# Interface substitutions in a minibinder against a Methanocella DUF2240 protein

The target is a DUF2240 family protein from Methanocella.

Target sequence: MSDLELAVARAFQLRGKSRLNRTEFTFALAYELKWFTPEESKDVLDAALKQGLLKEEGGKLAPTFNVKGVVVPADFKPGMAILEKKSLFDRTLDLLASAGIDRATALEMIGKKQKEYGGLVTPEVAALIIAKEKKLNIEPYVDEAYRQVLEKKY

Starting binder sequence: SDEGDRELVFTNEEEDEDENSTLTVELKIKVDKDNNILKYILEVEYEEDGEKYYYKEEVDFDGKTPKAIQLVLLLMIKFFPDEDIKEFLKKQ

Computed backbone of the complex, before any changes:
Amino acid sequence: MSDLELAVARAFQLRGKSRLNRTEFTFALAYELKWFTPEESKDVLDAALKQGLLKEEGGKLAPTFNVKGVVVPADFKPGMAILEKKSLFDRTLDLLASAGIDRATALEMIGKKQKEYGGLVTPEVAALIIAKEKKLNIEPYVDEAYRQVLEKKY
Amino acid sequence: SDEGDRELVFTNEEEDEDENSTLTVELKIKVDKDNNILKYILEVEYEEDGEKYYYKEEVDFDGKTPKAIQLVLLLMIKFFPDEDIKEFLKKQ
């Protein structure tokens, strides 16, 4: 269950309601739970609507999943990272940057790697090969990439 | 048909004396005469303090799918040294 799903579930659990208006939802996040600023809470709401975790009818929000059965850990404290939609590729580039390989250089290295192997590797796989050659901790990135490829529809 | 099919086999073993553990990985890749990946078989054995844990998966592909190459490469990145990745790519 994603951190966004947990945040949505807790907001409804806290109020004990199956439907909330927009202000009730953002108020719960900003002032009752104190996880986000009021402005950030509006961004969380928009993300939840866009991702289909909430639906809005007649000025009221309702979750699209069973929030009553969700166990939210007592120490759960989300940050705005739950709204980031950085691709795995971009996060891999950030990993390379943390090792001193800036984005422009990384993109050049990726292109050379792809050319060397005649286009058999995607930019995503090339970036992971490079990170592995640099001895970076890539295992979580590889596991995520594997799941994405396995689930990809063509 | 099976005529001209080949099997590529990669093995890796990592020992950790401090944890008294050994990880053994074998990846078998079945390819046709044109080097299209037909299936892979992954076997992982982990032993710690004399206790063994085993995992096996086998995945079939329906021919010329970019998905097959990507999945195999990701397994190789996860479990095998860079030299094996280069060897695999040379044969493709």

All structures and changes in binding described here are computed, reflecting a model's assessment of each variant's predicted interface rather than any measurement.

## The first helix and its neighbours

The first candidate has arginine in place of Tyr40, alanine in place of Leu74 and asparagine in place of Phe80. In the starting binder, which serves as the parent, Tyr40 hydrogen-bonds to target Tyr146, Leu74 rests against target Val142, Ala145 and Tyr146, and the Phe80 backbone bonds to target Lys132. Bearing these substitutions, the binder is predicted to bind far less strongly. No reliable pose emerges, although alanine plausibly leaves a hydrophobic hollow unfilled.

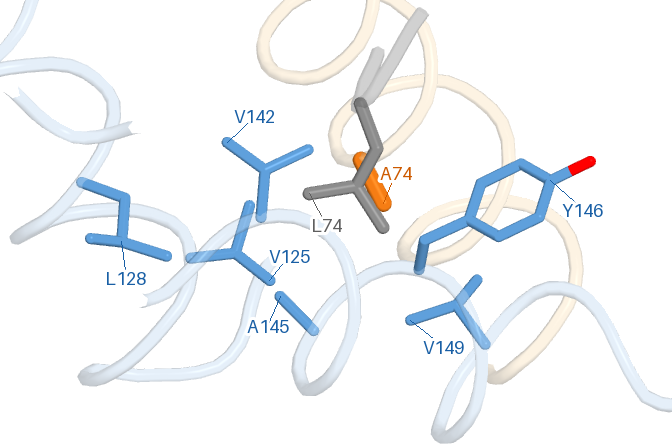
Alanine (orange) in place of binder Leu74 (gray), with target residues including Val142, Ala145 and Tyr146 in blue. In every panel, a dashed line is a polar contact in that particular model; a bond that most other predictions lack is treated as absent in the text.

The next candidate puts histidine in place of both Lys67 and Gln70, and isoleucine in place of Leu74. Lys67 lies along target Val149, Leu150 and Tyr154 and bonds to the Leu150 backbone, while Gln70 meets target Thr122 and Val149. With these changes, the binder likely ranks far below the parent. His70 and Ile74 keep their predecessors' partners, but His67 loses target Leu150, perhaps because it lacks lysine's reach.

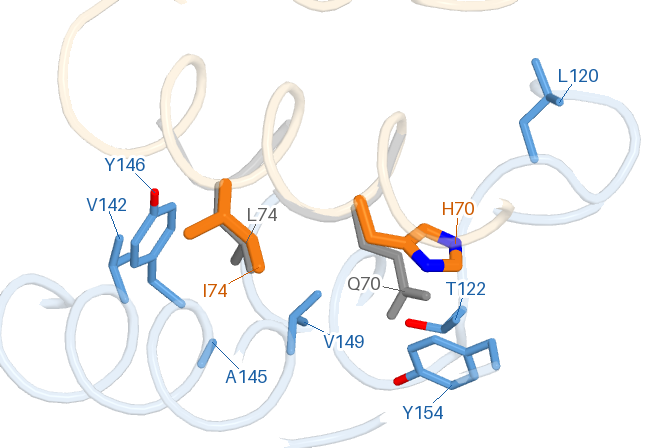
Isoleucine in place of Leu74 and histidine in place of Gln70, near target Thr122, Tyr146 and Val149.

Histidine in place of Lys78 comes with glutamine in place of Pro81 and tryptophan in place of Leu89. Lys78 forms salt bridges with target Glu139 and Asp143, Pro81 grazes target Lys132, and Leu89 covers target Tyr117, Leu120 and Val121. The substitutions leave the predicted hold much looser. The binder cannot be placed with confidence, so lost charge pairing and crowding by tryptophan remain conjectures.

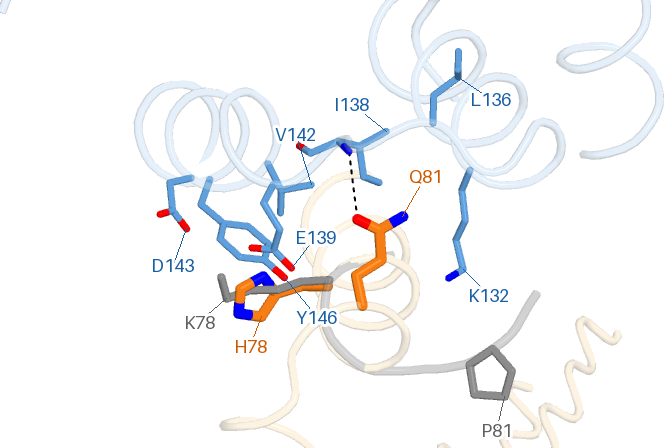
Histidine in place of Lys78 and glutamine in place of Pro81, near target Lys132, Glu139 and Asp143.

Another candidate carries glutamine in place of Leu73, phenylalanine in place of Leu75 and arginine in place of the salt-bridging Lys78. The leucines touch target Val125 and Tyr146, respectively. So altered, the binder is expected to bind much more weakly. It has no dependable pose, and preserving the charge at position 78 is evidently insufficient in this combination.

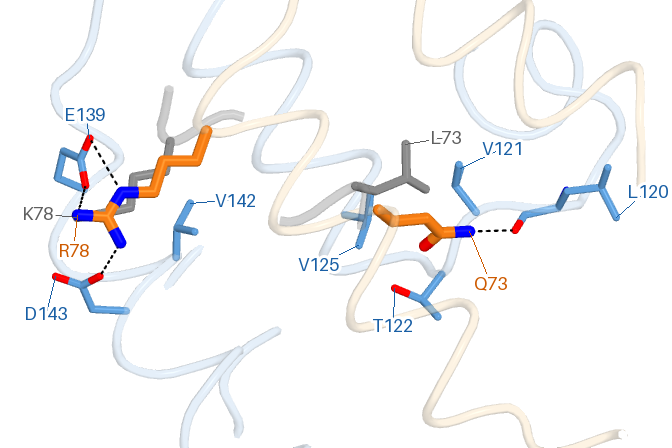
Arginine in place of Lys78 and glutamine in place of Leu73, near target Val125, Glu139 and Asp143.

Phenylalanine in place of both Tyr40 and Leu71 is combined with tyrosine in place of Asp82. Tyr40 bonds to target Tyr146, Leu71 contacts target Tyr146, Val149 and Leu150, and Asp82 sits against target Lys132, near the like-charged Glu133. With this set, the binder likely falls well below the parent. Phe40 loses the hydrogen bond, Phe71 keeps the same partners, and Tyr82 bonds to target Lys113 and Glu133. The pose shifts and binder Lys67 loses its hydrogen bond, suggesting that the larger side chains disturb the fit.

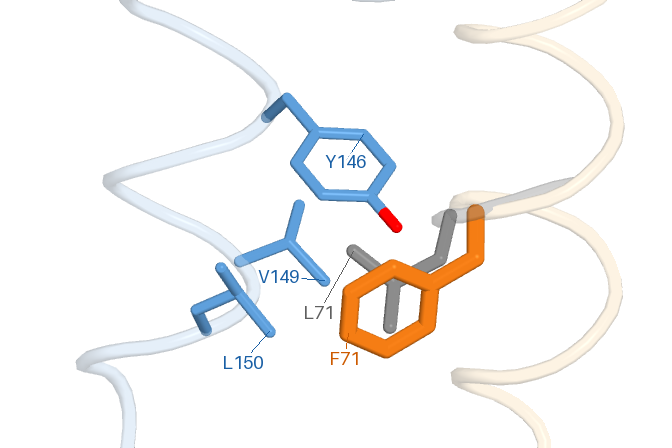
Phenylalanine in place of Leu71, beside target Tyr146, Val149 and Leu150.

Alanine in place of Tyr40, the partner of target Tyr146, accompanies arginine in place of both Ile69 and Leu73. Ile69 only brushes target Leu120, whereas Leu73 rests on target Val125. These changes leave the modelled hold far looser. No credible complex results, possibly because two long, charged side chains suit this nonpolar patch poorly.

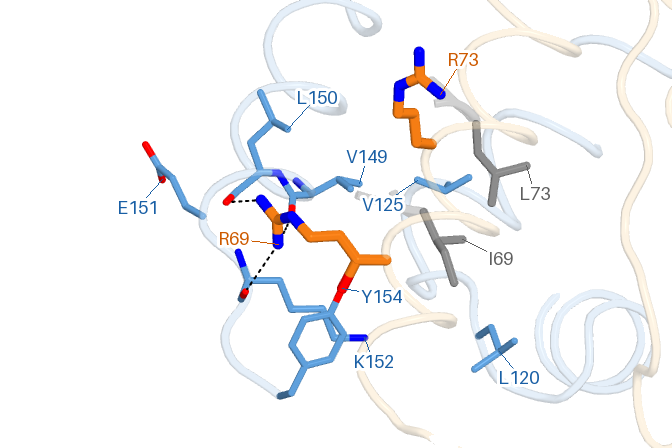
Arginine in place of Ile69 and Leu73, with target Leu120, Val125 and Val149.

The following candidate has methionine in place of Leu74, tyrosine in place of Lys78 and valine in place of Leu89. The original residues meet, respectively, the target's Ala145 region, its Glu139 and Asp143, and its Tyr117 patch. Bearing these substitutions, the binder is predicted to bind far less strongly. Its placement is uncertain, but tyrosine cannot form salt bridges and valine may fall short of the surface.

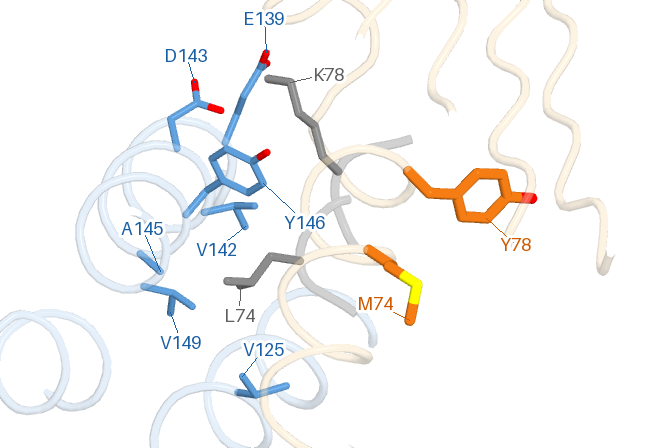
Methionine in place of Leu74 and tyrosine in place of Lys78, laid onto the parent's pose near target Glu139, Asp143 and Tyr146.

## The target loop around Leu120 and the binder's sheet

Lysine in place of Val59 is joined by asparagine in place of Gln70 and serine in place of Asp82. Val59 has no steady partner, Gln70 touches target Thr122 and Val149, and Asp82 lies by target Lys132 and Glu133. With these substitutions, the binder likely ranks above the parent, and it becomes the new parent. Asn70 hydrogen-bonds to the backbone of target Leu120 and Thr122, and Lys59 reaches target Leu150, although binder Lys78 loses its bridge to target Glu139. The shorter amide may fit the loop better, and serine may relieve repulsion from target Glu133, but neither effect is isolated.

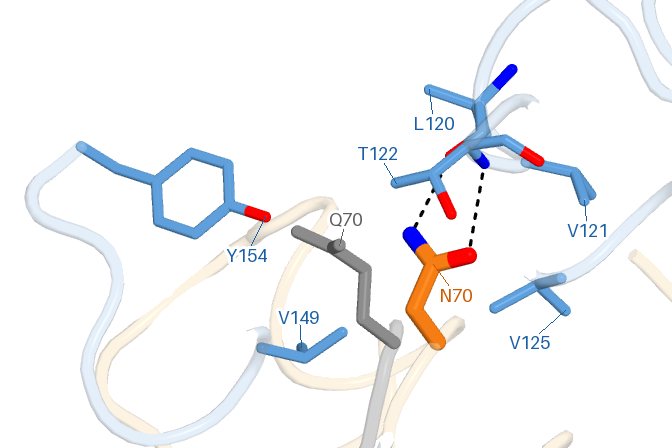
Asparagine in place of Gln70, beside target Leu120, Val121 and Thr122.

This parent receives phenylalanine in place of Tyr40, lysine in place of Glu51 and alanine in place of Leu73. Tyr40 bonds to target Tyr146, Glu51 makes no lasting contact, and Leu73 now touches target Val121 and Val125. The substitutions leave the predicted hold tighter, and all three pass into the parent. Phe40 and Ala73 only skim the target and Lys51 stays free, yet binder Asn70 and Leu89 gain contact with target Val121, and binder Glu57 settles against target Tyr146. A smaller residue at 73 may let its neighbours seat more closely, though the credit belongs to the set.

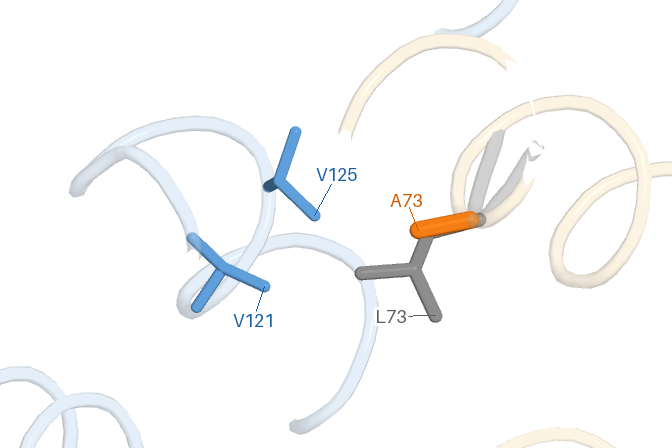
Alanine in place of Leu73, beside target Val121 and Val125.

## The target helices bearing Ile129 and Tyr146

Glutamine in place of Ile77 comes with histidine in place of Phe80 and methionine in place of Leu89. Ile77 nestles among target Leu128, Ile129 and Ile138, its backbone and that of Phe80 bond to target Lys132, and Leu89 touches target Tyr117 and Val121. Bearing these changes, the binder is expected to bind much less strongly. No trustworthy pose is found; burying a polar amide at 77 may be part of the cost.

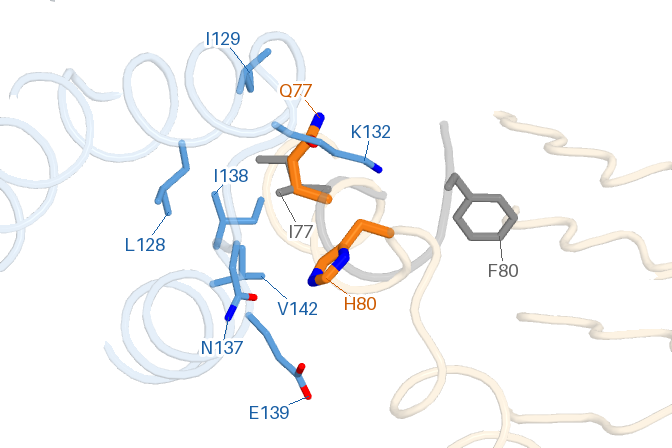
Glutamine in place of Ile77 and histidine in place of Phe80, near target Ile129, Lys132 and Ile138.

The next candidate has glutamine in place of Leu71, valine in place of Leu75 and arginine in place of Ile85. Both leucines contact target Tyr146, Leu71 also meets target Val149 and Leu150, and Ile85 lies on target Ile129 and Lys132. With these substitutions, the binder likely ranks far below the parent. Its position is unresolved, but the changes plausibly strip away hydrophobic contact and bring a positive charge near target Lys132.

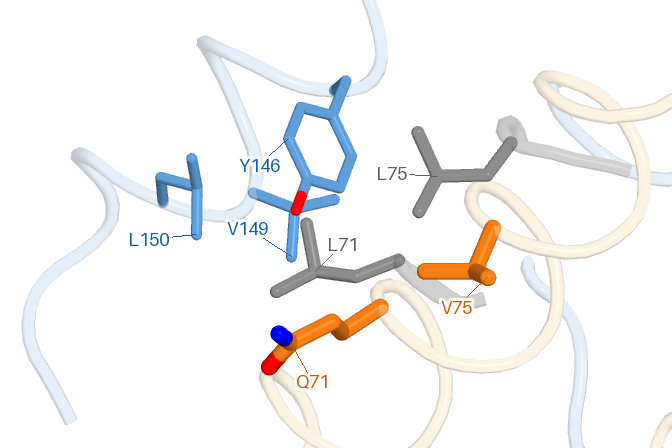
Glutamine in place of Leu71 and valine in place of Leu75, near target Tyr146, Val149 and Leu150.

Isoleucine in place of Lys67 accompanies tryptophan in place of Ile77 and phenylalanine in place of Lys78. Lys67 bonds to the backbone of target Leu150 and Lys152, Ile77 fills the site by target Ile129, and Lys78 pairs with target Asp143. Together the substitutions leave the computed hold far looser. The new contacts are unknown, but neither lysine's side-chain bonds can survive, and tryptophan may be too large.

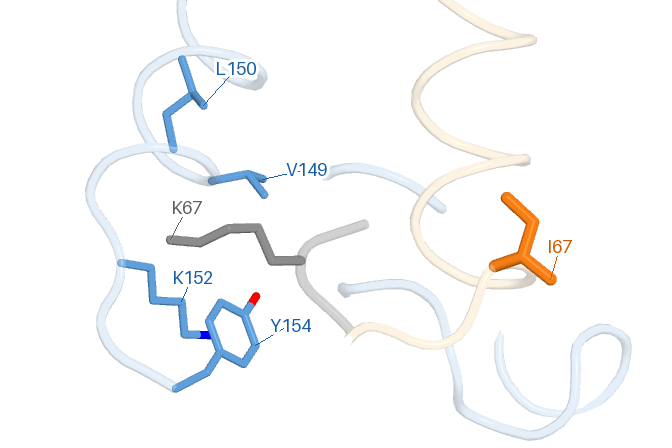
Isoleucine in place of Lys67, laid onto the parent's pose near target Leu150, Lys152 and Tyr154.

A further candidate has isoleucine in place of Phe40, glutamate in place of Leu71 and threonine in place of Ile77. Phe40 grazes target Tyr146, Leu71 lies against it, and Ile77 meets target Leu128, Ile129 and Ile138. Thus modified, the binder is predicted to bind far more weakly. Ile40, Glu71 and the unchanged Glu57 all lose target Tyr146, and Thr77 keeps only its backbone bond to target Lys132. Poorer packing at both sites probably explains the decline.

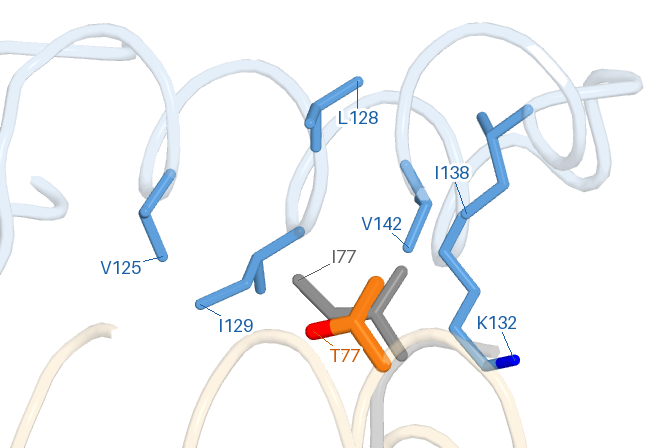
Threonine in place of Ile77, near target Leu128, Ile129, Lys132 and Ile138.

Histidine in place of Lys59, valine in place of Ile69 and tyrosine in place of Ile77 alter the partners of target Leu150, Leu120 and the Ile129 site, respectively. With these changes, the binder likely ranks below the parent. Val69 retains its contact, while His59 makes only glancing ones. Tyr77 bonds to target Tyr117 and Glu133 but leaves Leu128 and Ile138, and binder Phe80 and Ile85 lose their interactions with target Lys132. The new hydrogen bonds seem not to repay these losses.

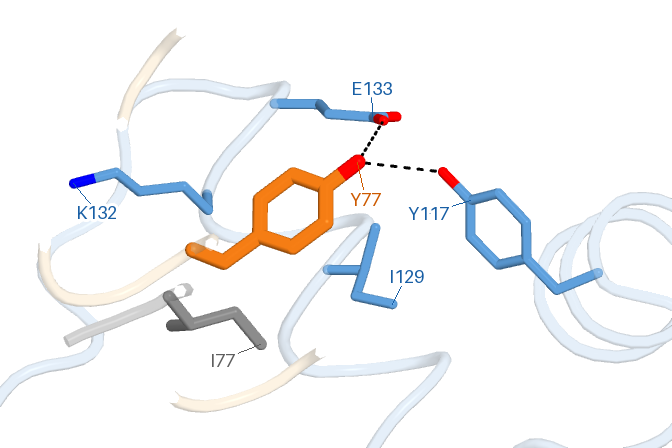
Tyrosine in place of Ile77, with the parent laid onto the new pose, near target Tyr117, Ile129, Lys132 and Glu133.

Alanine in place of Phe40 is combined with tyrosine in place of Leu74 and glutamine in place of Lys78. Phe40 skims target Tyr146, Leu74 sits among target Val125, Ala145 and Tyr146, and Lys78 touches target Val142 and pairs with Asp143. The substitutions leave the predicted hold much looser. Without a reliable pose, crowding at 74 and the lost salt bridge are only plausible causes.

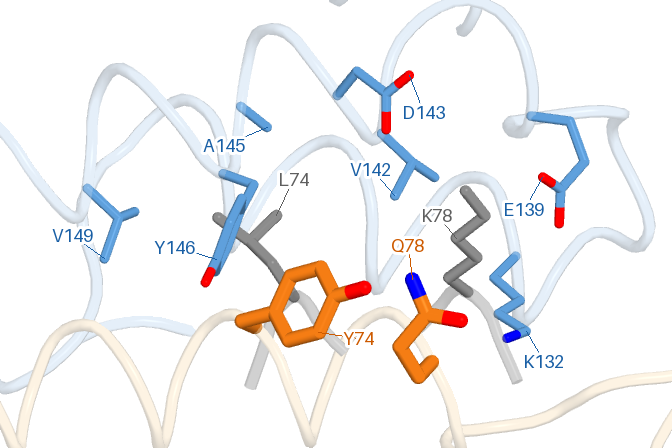
Tyrosine in place of Leu74 and glutamine in place of Lys78, near target Val142, Asp143 and Tyr146.

## The interface as a whole

The best design carries Phe40, Lys51, Lys59, Asn70, Ala73 and Ser82. It is predicted to bind far better than the starting binder, with a confidently modelled interface.

Final binder sequence: SDEGDRELVFTNEEEDEDENSTLTVELKIKVDKDNNILKFILEVEYEEDGKKYYYKEEKDFDGKTPKAINLVALLMIKFFPSEDIKEFLKKQ

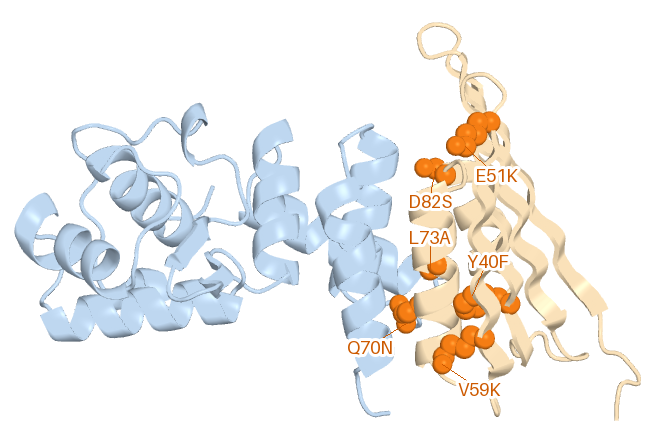
The final complex, with the target in pale blue, the binder in pale orange and the substituted side chains as orange spheres.

The predictions favor a first helix with medium-sized aliphatic side chains: leucines at 71, 74 and 75 around target Tyr146, and isoleucine at 77 against target Leu128, Ile129 and Ile138. Polar anchors flank this core, with Lys67 and Asn70 bonding to the target backbone and Lys78 pairing with target Asp143. The binder's second helix adds nonpolar contact through Ile85 and Leu89, while its sheet presents Glu57 and Lys59 to target Tyr146 and Leu150. Small, uncharged residues at 73 and 82 accompany the predicted gains, and the hydroxyl at 40 appears dispensable.

The predictions disfavor combinations that put polar or aromatic side chains into the aliphatic core, replace Lys67 or Lys78, or set arginines against target Leu120 and Val125. Because every candidate changes several residues at once, these preferences remain inferences for any single position.